Biochemist: The target is the ribonuclease VapC from Azospirillaceae: MRVVLDASVAIKLATTEPDSYRAQPLVYCGLHAPDLMFAEITNIIWKKQARGDLTAELGQQALDALSSLRLTVTPSRDLMGMALELASARSHPAYDMFYVALAVRSGIPLITADTRLVGRIRALSPTPSWAYLITPLAEFQPG

The starting nanobody, numbered sequentially along its chain, is: QVQLQESGGGLVQAGGSLRLSCAASGNTSEYNRMGWYRQAPGKEREFVAAILFGVITIYADSVKGRFTISRDNAKNTVYLQMNSLKPEDTAVYYCASGNGKYWGQGTQVTVSS

Co-folded model of the target and the binder:
């Protein structure tokens, strides 16, 4: 099974969070992401360190863990046109739309822990034909 | 509650091998990250290796290529295979889980020249 990850889920693979156990099935999937994800997850790690939630050593271990994942990475510049189109239609920050654009273009589900993103997409009227691709981590079932 | 029990330490000549084991008991859902650290006399504790979800491995540069971490999920046991041992590897080795929330009592590894 192939999936698109965003930074909200990738951090659960790279560190221990309360709901990291939900990410367990993803380690057996074909993992896809836009290269923007690395910038976003680096910012998440920095914030955790600033709050005292991770040491510098654990932050580096998280980066090393991400480098060990076999990710198929798509250049974000290849997604810009679709991401902007999706963001404009929804009045939503373009960052999330890069992940959505990759999922829609490839026909693969986006697995996300961002419940605001999921809620906004599910509330669209009419519901987009691709909305079924946007899967909350809490609802993810690999089989 | 999580309890960690290390074993497999001992005395070995340089160039030799040892295999450390860490048996974990308690709630296994909190074990998505297991790791090994070591502390030599008069030095700070340092990271050695970690395994996440039983498949994602990371190593300190000083042990990369010589040490291999693995996990048997059925036995809830993490292993550290240590090859090509050097006197500099002499330390007490600790098993840890949950971003360092739980620690074992340690096992001594001594590498003679």
């Amino acid at each position: 099974m192939r999936v698109v990850l965003d930074a909200s889920v990738a951090i659960k693979l790279a560190t221990t969070e309360p709901d990291s156990y939900r990410a367990q099935p993803l380690v057996y999937c074909g993992l896809h992401a836009p290269d923007l994800m690395f910038a976003e997850i680096t910012n998440i790690i920095w914030k955790k360190q600033a709050r005292g939630d991770l040491t510098a050593e654990l932050g580096q271990q998280a980066l090393d863990a991400l480098s060990s994942l076999r990710l198929t990475v798509t250049p974000s510049r290849d997604l810009m046109g679709m991401a902007l189109e999706l963001a404009s239609a929804r009045s939503h920050p373009a960052y999330d739309m890069f992940y959505v654009a990759l999922a829609v273009r490839s026909g693969i589900p986006l697995i996300t822990a961002d419940t605001r993103l999921v809620g906004r997409i599910r509330a669209l009227s009419p519901t987009p034909s691709w909305a079924y691709l946007i899967t909350p981590l809490a609802e993810f079932q690999p089989g | 509650q999580v309890q960690l029990q290390e074993s497999g330490g001992g005395l070995v000549q340089a160039g030799g091998s040892l295999r450390l084991s860490c048996a974990a008991s308690g709630n296994t859902s909190e074990y998505n990250r297991m790791g090994w650290y070591r502390q030599a006399p008069g030095k700070e504790r340092e990271f050695v290796a970690a395994i996440l979800f039983g498949v994602i491995t990371i190593y300190a540069d000083s042990v990369k290529g010589r040490f291999t971490i693995s996990r048997d999920n059925a036995k809830n046991t993490v292993y550290l295979q240590m090859n090509s041992l050097k006197p500099e590897d002499t330390a007490v080795y600790y098993c840890a889980s949950g971003n360092g929330k739980y620690w074992g009592q340690g096992t001594q590894v001594t590498v003679s020249s």

Structural biologist: All structures here are computed, and every effect on binding is inferred from those models rather than measured.

Biochemist: What does F53R/N99K do in the first round?

Structural biologist: Predicted affinity falls sharply, and the model cannot place the binder reliably. In the starting design, F53 in CDR2 rests against target L13, S20, Q24 and V27, while N99 in CDR3 hydrogen-bonds to target T16 and touches L58. Long, charged side chains may suit these partly nonpolar spots poorly, but either substitution could be responsible.

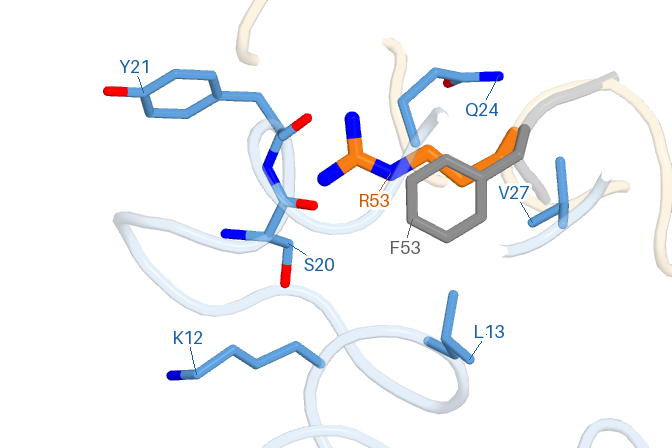
F53R laid onto the earlier pose near target L13, S20, Q24 and V27, with the old side chain gray, the new one orange and target residues blue. Dashes in these pictures mark polar contacts in a single prediction; only those that persist from model to model count as bonds in the text.

Biochemist: And L52I, in CDR2?

Structural biologist: Predicted affinity is essentially unchanged, so the starting design remains the incumbent. Leucine sits against target A14, whereas isoleucine only grazes L13, A14 and A65. Binder V55 picks up target Y28, which may offset the looser fit.

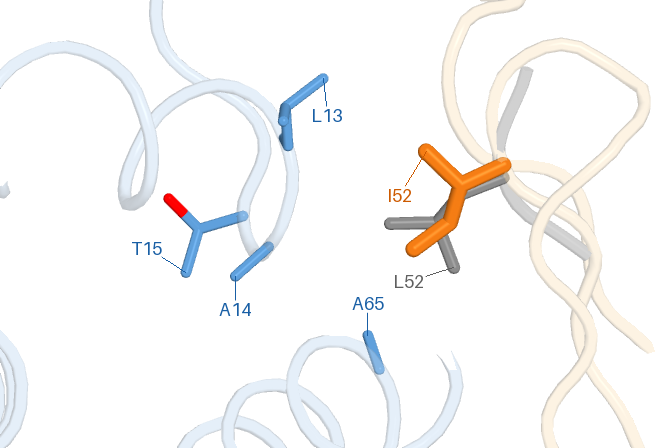
L52I beside target L13, A14, T15 and A65.

Biochemist: How does T57S/I58W fare?

Structural biologist: It is a large predicted loss, with no dependable binding geometry. In CDR2, T57 only brushes target S68, but I58 lies against a helix at Q61, D64 and A65. I suspect tryptophan is too bulky there, though the pair cannot be separated.

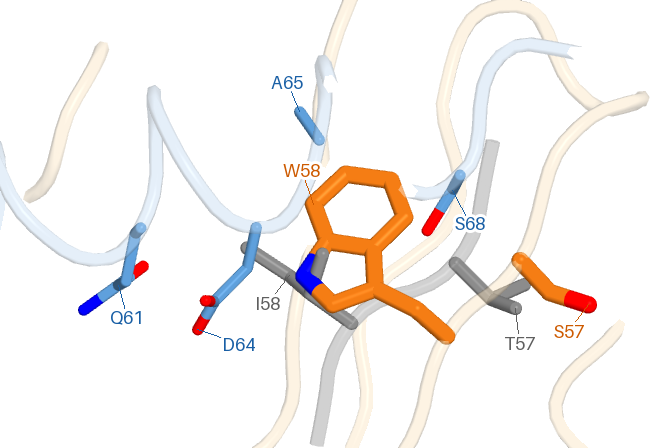
I58W and T57S near target Q61, D64, A65 and S68.

Biochemist: What about R33L, in CDR1?

Structural biologist: This is expected to be a much weaker binder, and its placement becomes uncertain. The arginine hydrogen-bonds to target Q61, which a leucine side chain cannot do. Since nothing else changes, arginine's reach and polar tip probably help anchor the complex.

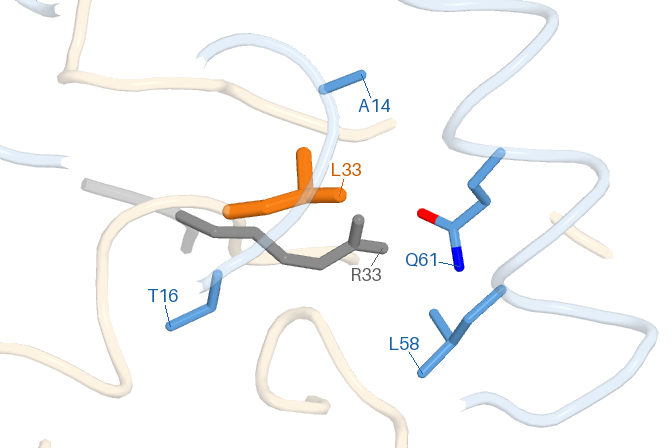
R33L with target A14, T16, L58 and Q61.

Biochemist: What happens with G100N, in CDR3?

Structural biologist: Predicted affinity rises substantially, and this becomes the incumbent. Glycine has no consistent contact, and asparagine just skims target L58, too little to explain the gain. Elsewhere, binder N32 now nestles against target T16, and binder F53 against K12. Replacing a flexible glycine may steady the loop and help the whole binding face settle.

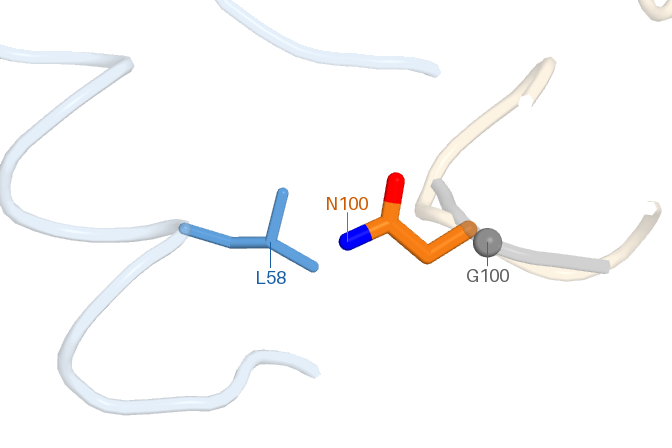
G100N next to target L58.

Biochemist: With N100 in place, what does L52V do?

Structural biologist: The modelled interaction gets much weaker. Valine gives up leucine's contact with target A14 and only grazes L13. Binder V55 gains target Y28, but the new contacts of binder N32 and F53 disappear. Isoleucine was tolerated earlier, so valine is probably just too short to fill this space.

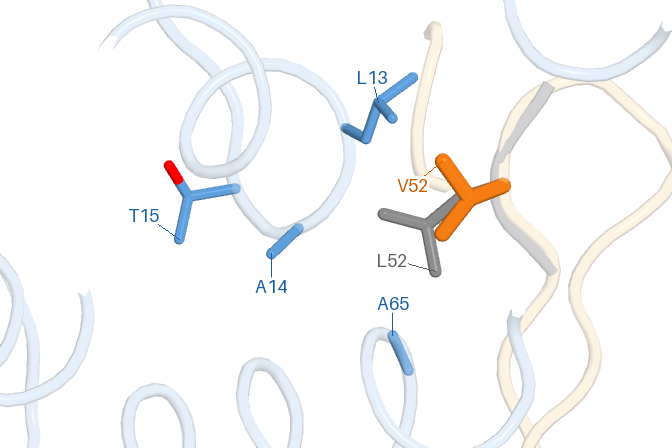
L52V beside target L13, A14, T15 and A65.

Biochemist: And L52T/N99Y?

Structural biologist: Predicted affinity is far lower, and no trustworthy complex emerges. Threonine puts a short, polar side chain where leucine meets target A14. Tyrosine replaces a compact amide bonded to the backbone of target T16 with a bulky ring. Either could do the damage.

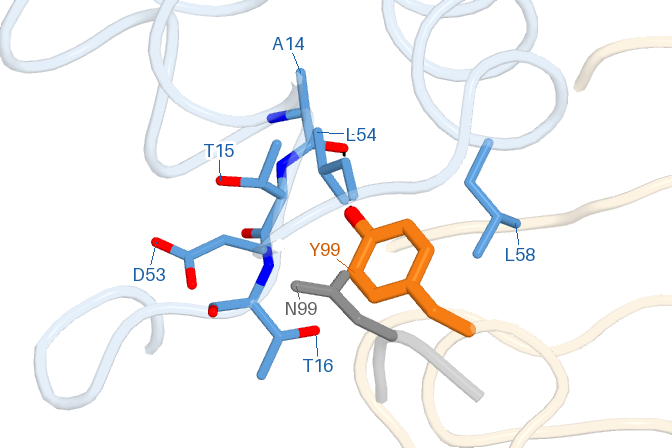
N99Y near target T15, T16, L54 and L58.

Biochemist: What comes of N32L, in CDR1?

Structural biologist: Predicted affinity falls. The asparagine hydrogen-bonds to target T16 and the backbone of T15, while leucine, similar in size but nonpolar, scarcely reaches T16. Binder R33 gains contact with target L58, and framework Y37 with target E57, but these apparently cannot replace the hydrogen bonds.

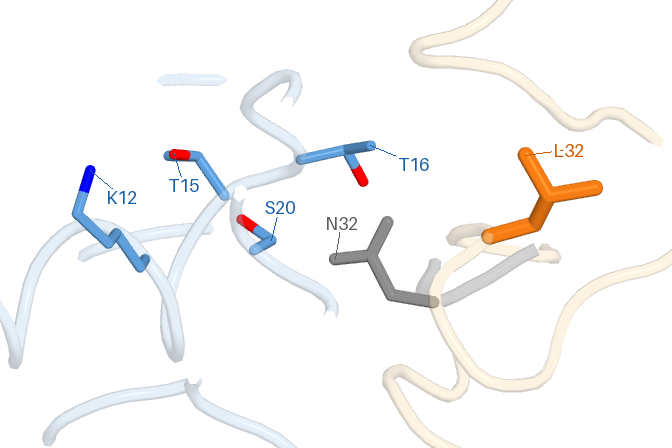
N32L with target K12, T15, T16 and S20.

Biochemist: How about I56V, in CDR2?

Structural biologist: That brings a large predicted loss. Isoleucine spans target A65 and L69, while valine, one carbon smaller, keeps only A65. Binder F53 also loses target K12. The extra reach toward L69 seems important for seating CDR2 on this hydrophobic patch.

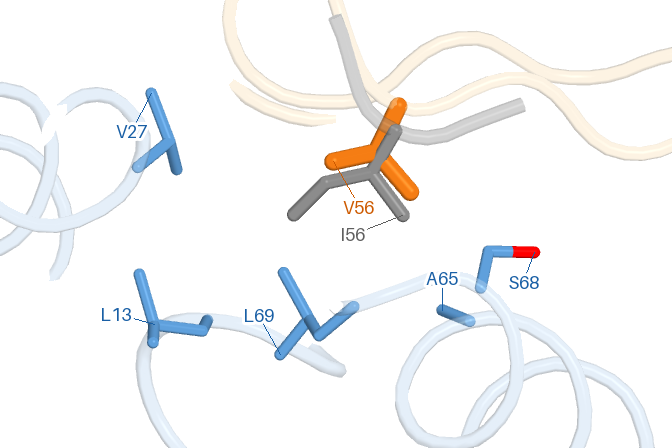
I56V near target L13, V27, A65 and L69.

Biochemist: What does R33P/F53L give?

Structural biologist: The modelled interaction gets far weaker, without a reliable docking position. Proline cannot make arginine's hydrogen bond to target Q61 and may distort CDR1. Leucine removes a ring lying among target K12, L13, S20, A23, Q24 and V27. Replacing R33 alone was already costly, so this says little about leucine at 53.

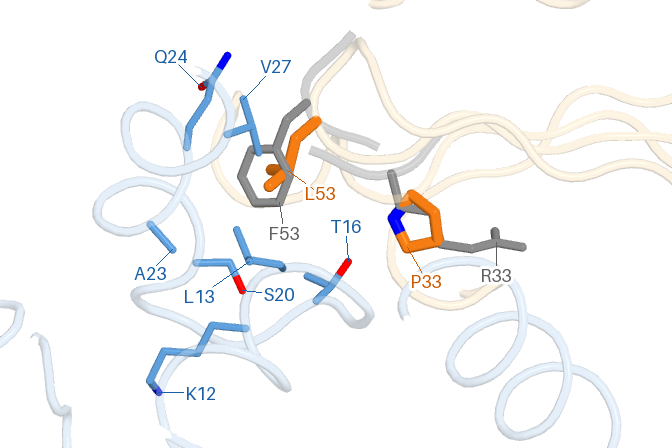
F53L and R33P near target K12, L13, T16, S20, Q24 and V27.

Biochemist: And T57L on its own?

Structural biologist: Predicted affinity holds about level, and the G100N design stays the incumbent. Both side chains make only glancing contact with target S68, so this position appears peripheral, with little for a more hydrophobic residue to bury.

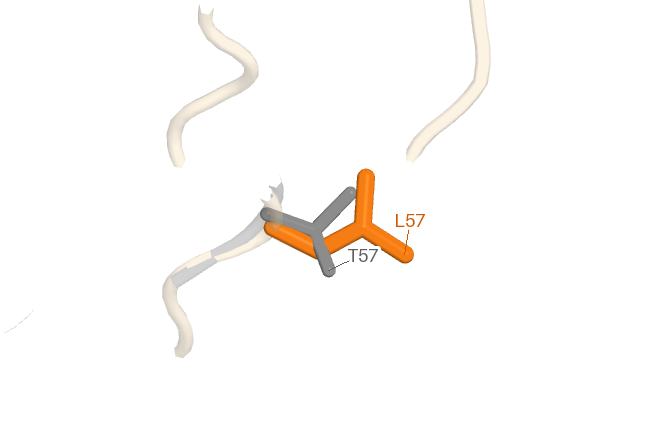
T57L, with no target residue close enough to be drawn.

Biochemist: What is the effect of N32Y?

Structural biologist: It is expected to be a weaker binder. The ring finds target Y21, but the hydrogen bonds to T15 and T16 are gone. Together with the leucine result, this suggests that the target loop prefers a small polar partner to extra nonpolar surface.

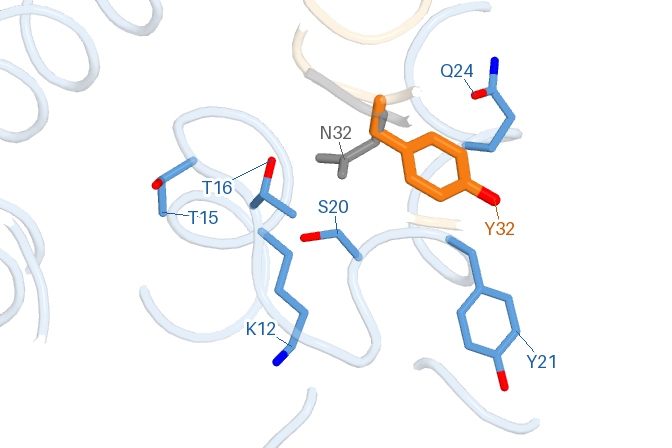
N32Y with target T15, T16, S20 and Y21.

Biochemist: How does N100Y turn out?

Structural biologist: Predicted affinity falls steeply. Yet tyrosine lies against target L58 and Q61 and hydrogen-bonds to Q61, where asparagine only skims L58. Binder R33 and Y37 also gain hydrogen bonds, to the target's A14 backbone and E57 respectively, although binder N32 fits less closely against T16. These contacts do not explain the loss, and a richer contact pattern need not mean a better prediction.

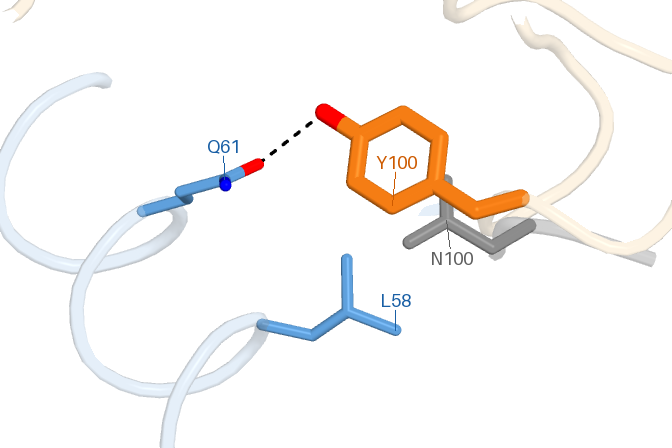
N100Y beside target L58 and Q61.

Biochemist: What about S29G/F53H?

Structural biologist: This is a predicted gain, and the pair joins N100 in the incumbent. Histidine keeps a flat ring against target L13, S20, Q24 and V27. Its polar ring can also hydrogen-bond, and a bond to the backbone of target K12 replaces phenylalanine's main-chain bond to Q24. Binder I56 gains target L13 too. Position 29 in CDR1 has no consistent contact either way, so histidine is the likelier cause, but glycine could help through loop shape.

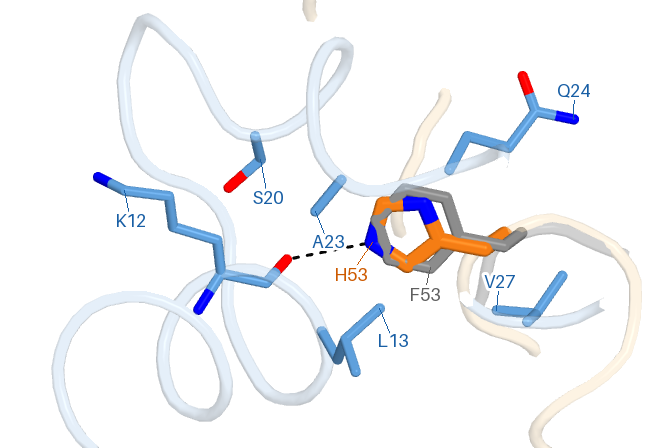
F53H among target K12, L13, S20, A23, Q24 and V27.

Biochemist: And L52F on that background?

Structural biologist: Predicted affinity is higher, so F52 is carried forward. Phenylalanine keeps target A14 and extends to A65, and binder Y37 gains a hydrogen bond to target E57. Binder I56 loses target L13, and binder N99 loses L54. The small alanines seem to leave room for a large hydrophobic residue, consistent with isoleucine being neutral and valine costly.

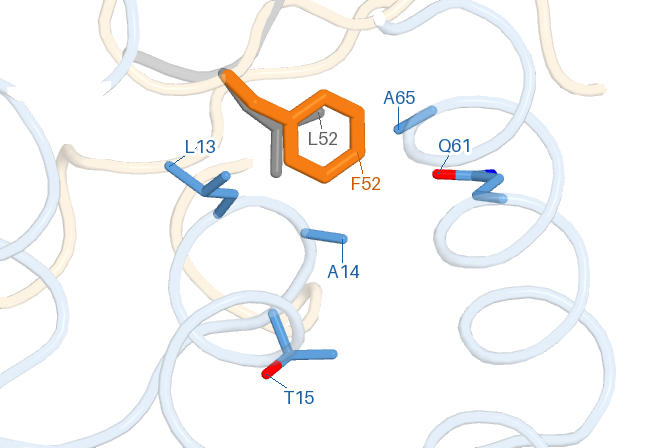
L52F with target L13, A14, Q61 and A65.

Biochemist: Which design comes out best overall?

Structural biologist: The one carrying S29G/L52F/F53H/G100N. It has a confidently modelled interface and is expected to be a much stronger binder than the start. Its sequence is: QVQLQESGGGLVQAGGSLRLSCAASGNTGEYNRMGWYRQAPGKEREFVAAIFHGVITIYADSVKGRFTISRDNAKNTVYLQMNSLKPEDTAVYYCASGNNKYWGQGTQVTVSS

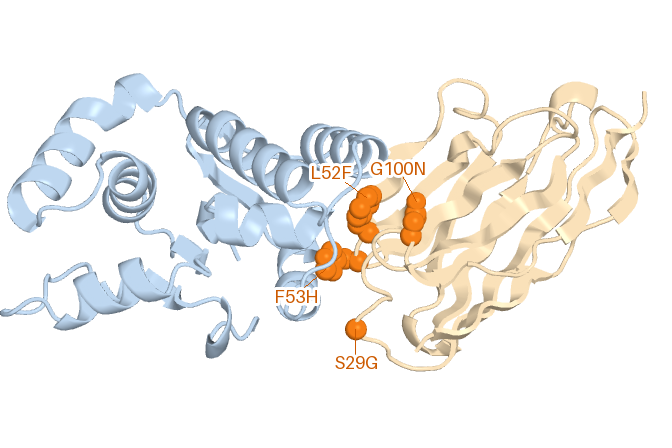
The whole final complex, with the target pale blue, the binder pale orange and the side chains that differ from the start as orange spheres.

Biochemist: So what does this target want from a binder?

Structural biologist: The predictions favor a well-filled, largely hydrophobic CDR2 against the target's helices. That means a large ring at binder 52 over target A14 and A65, isoleucine at 56 reaching L69, and isoleucine at 58 along Q61, D64 and A65. At 53 they favor a flat ring, probably best one that can hydrogen-bond to the target's K12 backbone, though every substitution there comes paired with another.

Around that core, they favor polar side chains: binder N32 and N99 at the target's T15–T16 loop, R33 at target Q61, and framework Y37 at target E57 and Q61. At binder 100, asparagine is strongly preferred to glycine or tyrosine, while 57 tolerates leucine.

They argue against shortening 52 or 56 to valine, and against trading the hydrogen bonds at 32 or 33 for nonpolar contact. Arginine at 53, tryptophan at 58, and lysine or tyrosine at 99 also look risky, although that evidence comes only from paired substitutions.